# Fitting a helical minibinder to a lysine-rich surface

A surface rich in lysine poses a double chemical problem, because each lysine ends in a positive charge that prefers water or an acidic partner, yet carries it on a long nonpolar stem. The site studied here, on a putative pre-16S rRNA nuclease from Alphaproteobacteria, mixed lysines with hydrophobic and small polar residues across a helix and the adjoining loop and strand.

Target sequence: MTICNHVNFFSKIINHKIICLDLGSKNIGVAISDQGLKFANPLNLIKRKNFKVVTYKIISIIKAENIGGIVLGWPINMDGSQGPRCDATRDFAYAFLRVFEIPICFHDERLSTIAADNILKSFDISRQKKNEKKDAIAASWILQSLLDVYNNNNLESLNG

Starting 64-residue minibinder: SLDALMEKILNEPEGFGDRLDEALEYAKKVDEKKAQRLGAKLIDIFAERDNEEKLEQVFKKIFQ

In silico complex, binder last:
Amino acid sequence: MTICNHVNFFSKIINHKIICLDLGSKNIGVAISDQGLKFANPLNLIKRKNFKVVTYKIISIIKAENIGGIVLGWPINMDGSQGPRCDATRDFAYAFLRVFEIPICFHDERLSTIAADNILKSFDISRQKKNEKKDAIAASWILQSLLDVYNNNNLESLNG
Amino acid sequence: SLDALMEKILNEPEGFGDRLDEALEYAKKVDEKKAQRLGAKLIDIFAERDNEEKLEQVFKKIFQ
Repeated sequence: MTICNHVNFFSKIINHKIICLDLGSKNIGVAISDQGLKFANPLNLIKRKNFKVVTYKIISIIKAENIGGIVLGWPINMDGSQGPRCDATRDFAYAFLRVFEIPICFHDERLSTIAADNILKSFDISRQKKNEKKDAIAASWILQSLLDVYNNNNLESLNG
Repeated sequence: SLDALMEKILNEPEGFGDRLDEALEYAKKVDEKKAQRLGAKLIDIFAERDNEEKLEQVFKKIFQ
């Protein structure tokens, strides 16, 4: 389909799970939701070898896990300004949509990588392993933030 | 049986050679959901081994 705001995004993905992608320069952090859209879980990471391979891996997960929508981390600067990373994220979304039609929305990723790094400091693991886990954890934090907003709005609707 | 075939493919995915397409097509006709899970695992394997040709072959057969 197209790039959606959060309201339109959730209206289009009824009975499906969500995949979240945190686009890095070398790797893409991946998280997926449960069927009930309550919890985000880090899945793994995808090495950015080339766009075709990345796209095929993402589509295979989408079909195998009953994914109905993609959330892309929106890499806004800490001061709220947009930079080249936001342009690259938008370019990735449009390039992907040329190959596979699915609802895509963006979600603010500020502090997710820092929070993931702080969590991993409590684990005694290698620097390389830490970086890989940090990317997947950051993706899960982005997705969980979105799911929390969605679930709070649904609770308010049910009370109305 | 489908489960036995899937196990054989995953143990030696490059060992099926030219018959991989036929095996994947059979899996898809018997149980599309299981075939998709097999395909996703194979794409991960071939990506790790830098085998773009087999990766694209699996994708086209299962997901296209």

All structures and changes in binding came from prediction, not measurement. Each candidate was made from, and compared with, the best design up to that point, called the parent sequence.

## The target-facing side of helix 3

Candidate 1 carried Q36Y, A47W and D50Y, and its predicted binding was far worse than that of the starting sequence. In the parent, binder Q36 lay against target K63 and A64, binder A47 touched target K57 and made a backbone hydrogen bond to target K49, and binder D50 formed a salt bridge with that same K49. The variant could not be placed reliably. Added bulk and lost charge were both plausible causes.

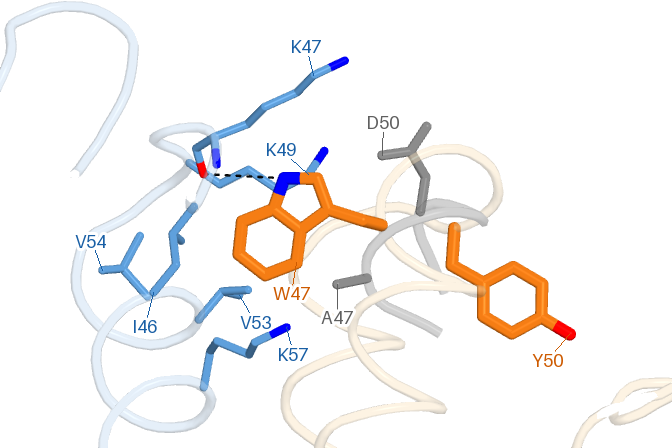
Close-up of A47W and D50Y near target I46, K49 and K57, with old side chains in gray, new ones in orange and target residues in blue. The close-ups each come from a single predicted structure, whose polar contacts are dashed; the text goes by what most predictions agree on, which may be fewer bonds.

Our model suggested that A40N with D44K, candidate 2, severely hindered recognition of the target. Binder A40 had rested on target S60, and binder D44 had formed a salt bridge with target K57. No dependable complex emerged. The charge reversal may have turned attraction into repulsion, although it was not separated from A40N.

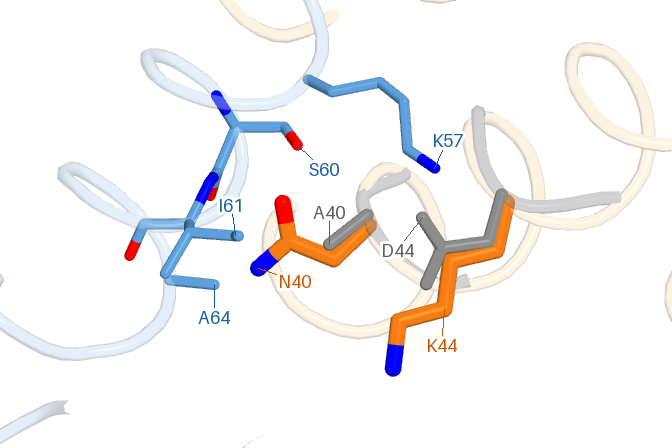
A40N and D44K laid onto the parent's pose, beside target K57, S60, I61 and A64.

Against the parent sequence, candidate 3, I43A with F46Y, lost heavily on predicted affinity. Binder I43 had leaned on target K57, whereas binder F46 had no consistent target contact. The variant's binding mode was uncertain. Alanine may have left the lysine's stem uncovered, or tyrosine may have disturbed the binder's own packing.

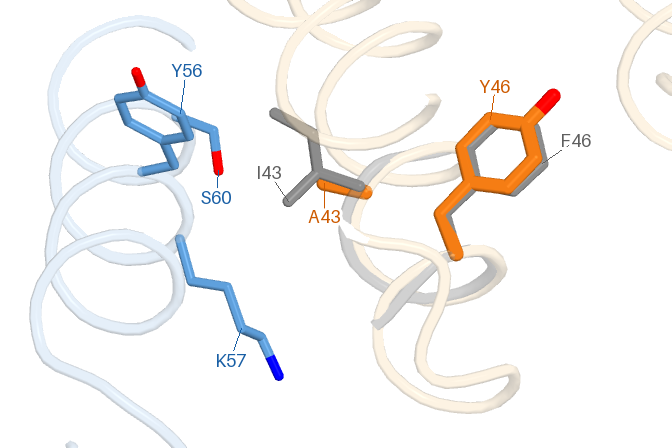
I43A and F46Y superimposed on the parent's pose, with target Y56, K57 and S60.

For the binder in complex with the target, Q36D with D50E, candidate 4, was predicted to reduce affinity. The shorter binder D36 still touched target A64 but no longer reached target K63, while binder E50 preserved the salt bridge to target K49. Adding an acid near a lysine had produced no new ion pair, and the lost packing was a possible cost.

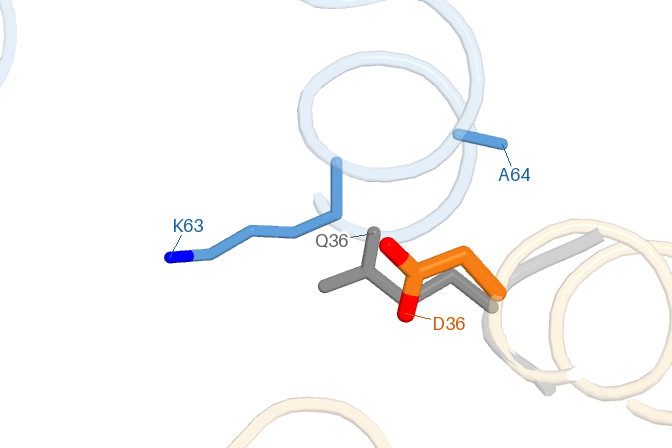
Q36D beside target K63 and A64.

Candidate 5 carried A40V and A47F, and its computed binding was far better than the parent's. Binder V40 stayed on target S60. Binder F47 kept the backbone hydrogen bond to target K49 and the contact with target K57, and now also nestled against target I46, K47, K49, V53 and V54. The ring appeared to fill a hollow between strand and helix, lined by branched hydrophobic residues and lysine stems.

Binder Q36 lost its contact with target K63. The new contacts pointed to F47 as the main contributor, but neither mutation was tested alone. Both were carried forward.

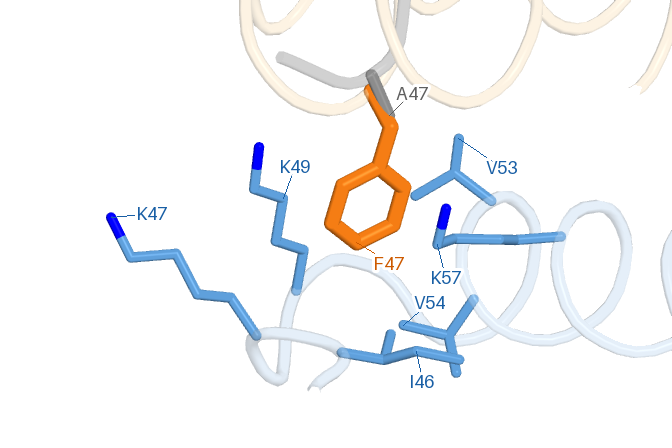
A47F among target I46, K47, K49, V53, V54 and K57.

## Helix 4 along the target helix

The model suggested that I43E, L55Y and F63N, candidate 6, greatly impaired recognition relative to the new parent. Binder I43 had contacted target K57, binder L55 had met target Y56, and binder F63 had covered target S60 and K63. With no trustworthy placement of the variant, the explanation remained tentative: these nonpolar contacts had all been given more polar side chains, which are costlier to bury.

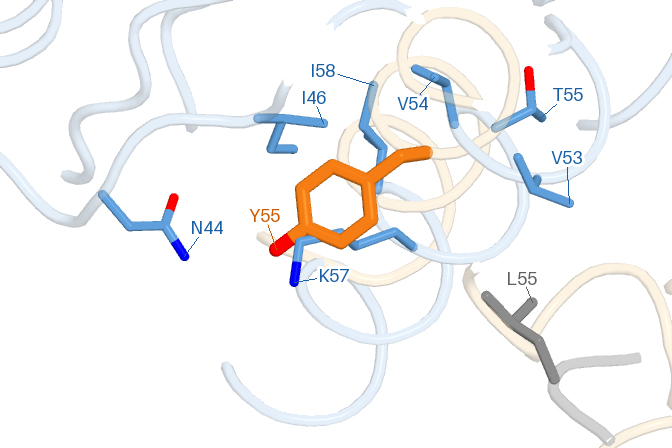
L55Y laid onto the parent's pose, with target residues including I46, V53, V54 and K57.

Against the parent sequence, candidate 7, with N11D, V30S and L55V, won on predicted affinity. Binder positions 11 and 30 had no persistent target contact before or after. Binder V55 touched target V53 as well as Y56, whereas the parent's leucine had met only the tyrosine. The compact valine may have seated helix 4 more snugly, though indirect effects of the other mutations, including the added negative charge, could not be excluded. All three entered the parent sequence.

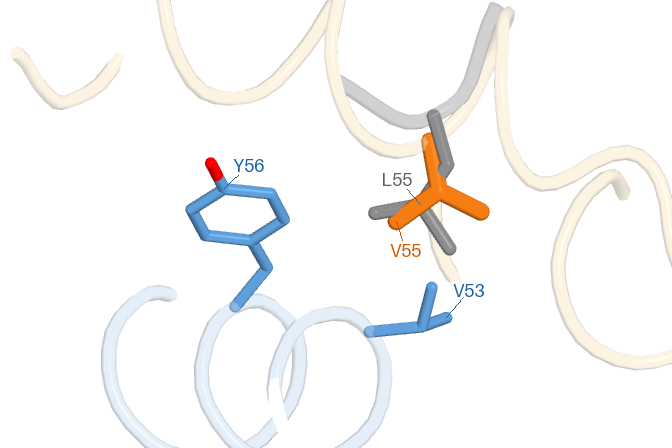
L55V beside target V53 and Y56.

## The hollow between the target's strand and helix

In the modelled complex, E12N, I43G and F47P, candidate 8, sharply reduced affinity. Binder E12 had made no lasting target contact, but binder I43 and F47 had both pressed on target K57, with F47 also occupying the hollow. The variant found no well-defined position. Glycine and proline remove much of that nonpolar surface and both tend to destabilize helices, so helix 3 itself may have suffered.

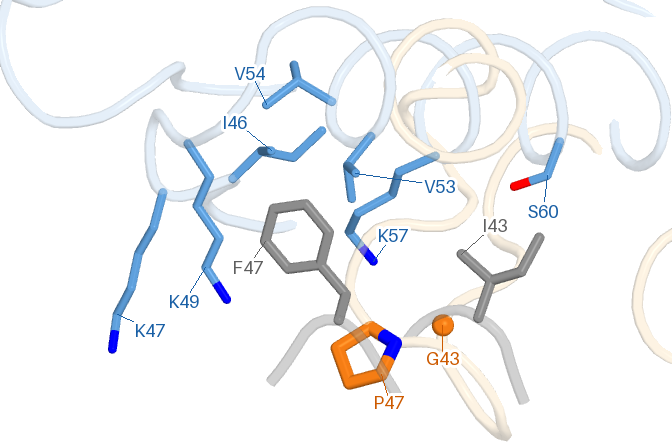
F47P and I43G superimposed on the parent's pose, near target I46, V53, K57 and S60.

Candidate 9 combined I43T, F47W and D50E, and was predicted to bind far worse than the parent. The mutations altered the binder's cover over target K57, its ring in the hollow and its acid at target K49, and the new contacts could not be established. Binder E50 had kept its salt bridge in candidate 4, which made an oversized indole or the smaller, more polar threonine likelier suspects.

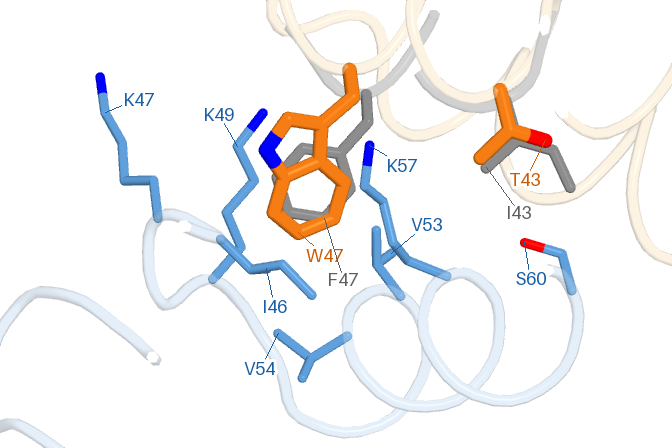
F47W and I43T near target I46, K49, V53, K57 and S60.

Our model suggested that F47L with F59L, candidate 10, strongly hindered recognition. In the parent, binder F47 sat in the hollow and binder F59 lay against target Y56 and I59. No reliable arrangement was obtained for the variant. Since leucine is also hydrophobic, the result hinted that the size or flat shape of a ring mattered at one or both positions.

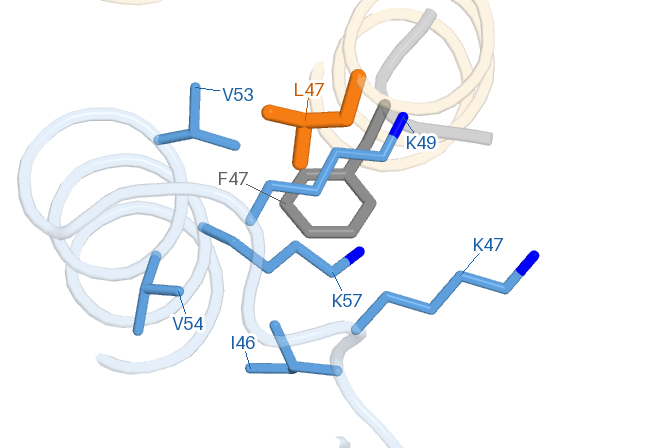
F47L among target I46, K47, K49, V53, V54 and K57.

Against the parent sequence, candidate 11, F47V with F59Q, lost by a wide margin on computed affinity. The same binder rings were removed, and the orientation on the target was again unresolved. Valine was probably too short to span the hollow, and glutamine offered a polar amide to the largely nonpolar surface of target Y56 and I59. Their separate costs remained unknown.

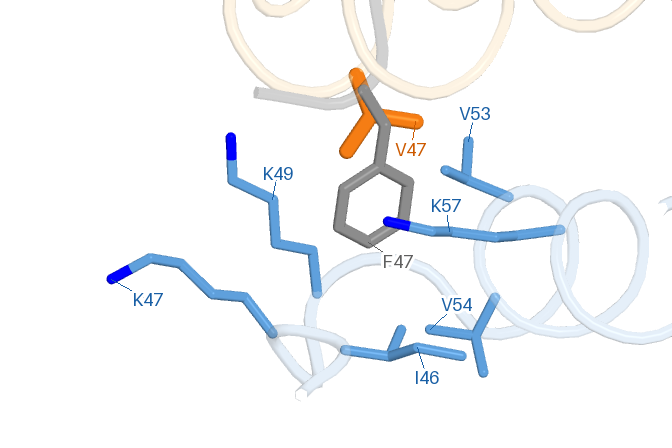
F47V with target I46, K47, K49, V53, V54 and K57.

## Contacts around target K57, S60 and K63

For the bound minibinder, E48D with F63A, candidate 12, was predicted to be strongly affinity-reducing. Binder E48 had only grazed target K47 and K49, and D48 still brushed the latter. Binder A63 retained the contact with target S60 and the backbone hydrogen bond to target K63, but lost the ring's packing against that lysine. This loss seemed the likelier cause, suggesting that the hydrogen bond alone was not enough at the binder's C terminus.

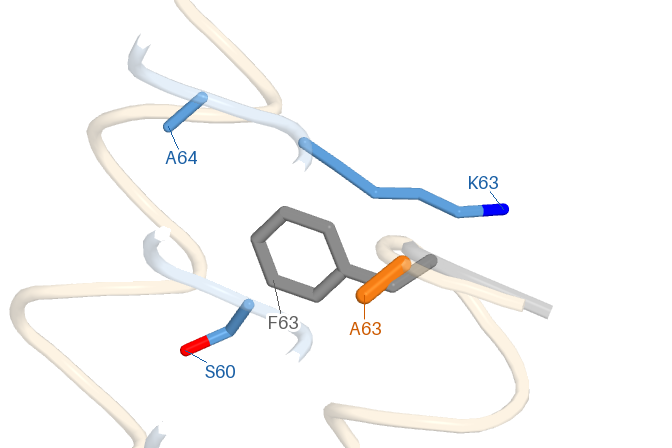
F63A beside target S60, K63 and A64.

Candidate 13 carried I43Y and D44Y, and its predicted binding fell far below the parent's. Binder I43 and D44 had engaged target K57 in complementary ways, through nonpolar contact and a salt bridge. The model could not settle on a complex for the variant. Adjacent tyrosines removed the charge partner and may also have crowded the target helix.

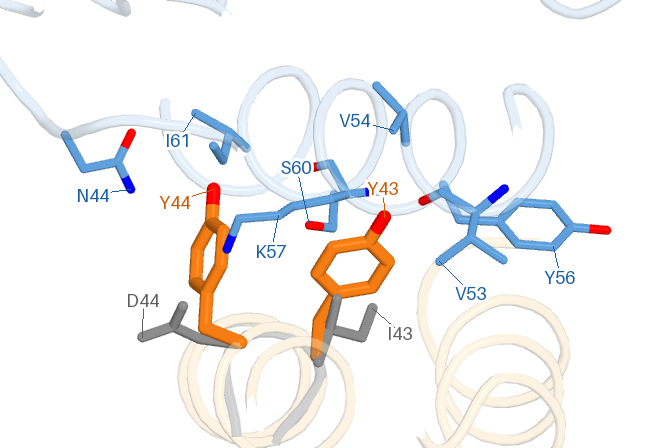
D44Y and I43Y laid onto the parent's pose, near target Y56, K57, S60 and I61.

The model suggested that D44E with F47A, candidate 14, hindered recognition. Binder E44 kept the negative charge but lost the salt bridge, only skimming target K57. Binder A47 touched that lysine alone, giving up the rest of the hollow and the backbone hydrogen bond to target K49. Elsewhere, binder V55 lost target V53, while binder E52 gained a hydrogen bond to target N50 that apparently did not compensate.

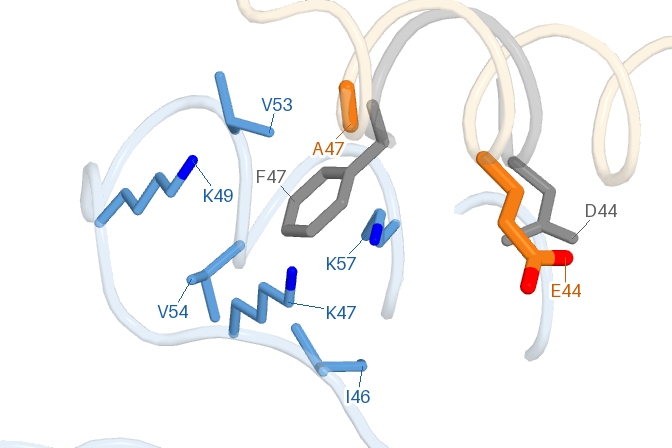
F47A and D44E near target I46, K49, V53, V54 and K57.

Against the parent sequence, candidate 15, V40Y with F47Y, lost on predicted affinity. Binder Y40 reached beyond target S60 to I61 and A64. Binder Y47 hydrogen-bonded to the backbone of target K47 but no longer packed against that residue or target V54. Binder E52 gained a hydrogen bond to target N50, while binder F63 lost its backbone bond to target K63. The larger side chains may have shifted the binder, making new contacts at the expense of a closer fit.

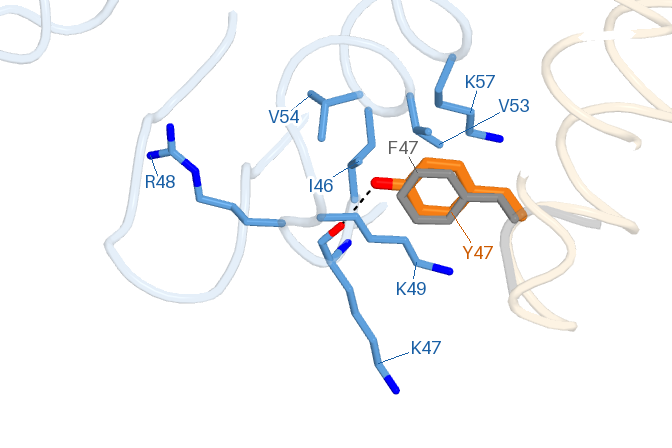
F47Y among target I46, K47, R48, K49, V53, V54 and K57.

## The polar rim and its nonpolar neighbors

In the modelled complex, I43F, D50Q and F59M, candidate 16, greatly reduced affinity. Neutral glutamine could not reproduce the salt bridge from binder D50 to target K49. The other mutations preserved hydrophobicity but changed the shapes that had met target K57, Y56 and I59. The variant's geometry was too uncertain to distinguish lost charge from poor fit.

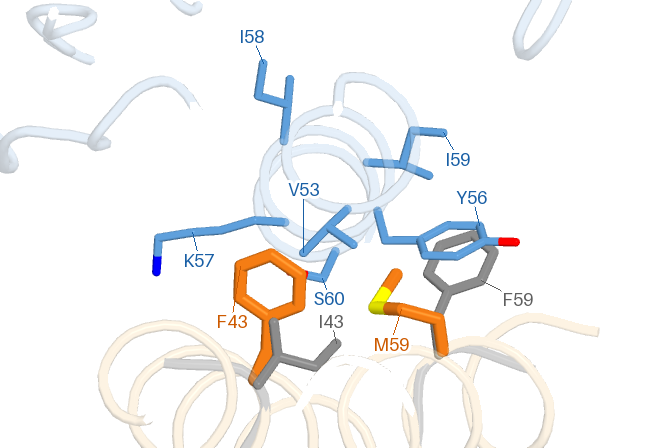
I43F and F59M superimposed on the parent's pose, near target Y56, K57, I59 and S60.

Candidate 17 combined F47Y, E52Q and F63R, and its computed binding was far worse than the parent's. Binder F47 had filled the hollow, binder E52 had touched target V53, and binder F63 had lain over target S60 and K63. No convincing complex was found. Tyrosine at 47 had still allowed one in candidate 15, so losing an acid and replacing a ring with a positive charge may have added to the damage on this basic surface.

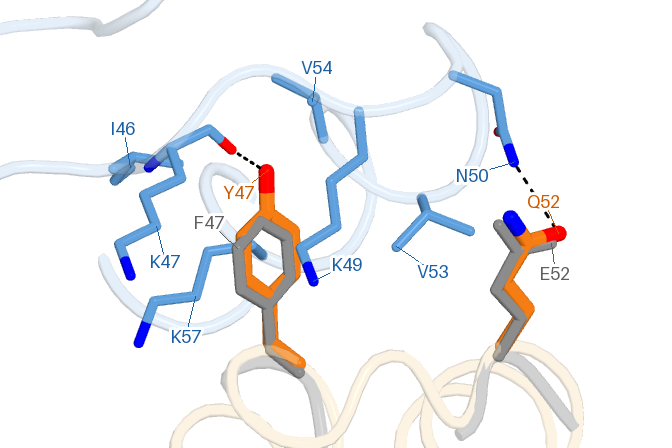
F47Y and E52Q near target K47, K49, N50, V53 and K57.

Our model suggested that Q36W, E48W and E52Y, candidate 18, severely weakened recognition. These binder positions had made modest contacts, Q36 with target A64, E48 glancingly with target K47 and K49, and E52 with target V53. The variant had no credible docked position, so its contacts could not explain the result. Large rings may have fitted the rim poorly, and removing acids may have lessened attraction to the target's lysines.

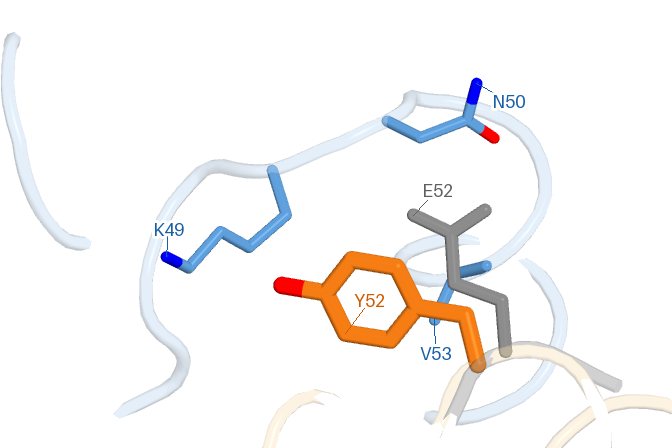
E52Y beside target K49, N50 and V53.

## The interface as a whole

The best design overall was candidate 7, which carried N11D, V30S, A40V, A47F and L55V. It was predicted to bind far better than the starting sequence, and its interface was modelled with confidence.

Final sequence: SLDALMEKILDEPEGFGDRLDEALEYAKKSDEKKAQRLGVKLIDIFFERDNEEKVEQVFKKIFQ

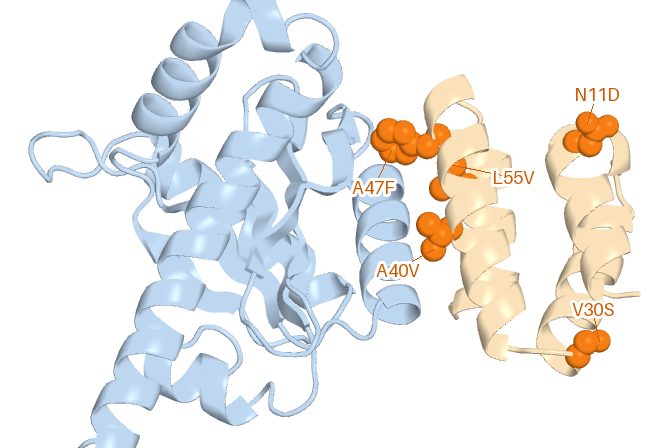
The whole final complex, with the target in pale blue, the binder in pale orange and side chains that differ from the start as orange spheres.

The predictions favored a binder that covered the nonpolar parts of this site while offering acids to its lysine tips. At binder position 47 they preferred phenylalanine, set among target I46, K47, K49, V53, V54 and K57. They also favored keeping binder F59 against target Y56 and I59, binder F63 over target S60 and K63, and binder I43 on target K57. Compact valines suited binder position 40, facing target S60, and position 55, facing target V53 and Y56. Around this core, binder D44, D50 and E56 paired with target K57, K49 and K52, respectively.

The predictions disfavored replacing the interface phenylalanines or I43, putting glycine or proline into helix 3, adding positive charge opposite the lysines, and trading polar rim residues for bulky aromatics. Because every candidate combined mutations, these preferences were firmer as a pattern than for any single residue.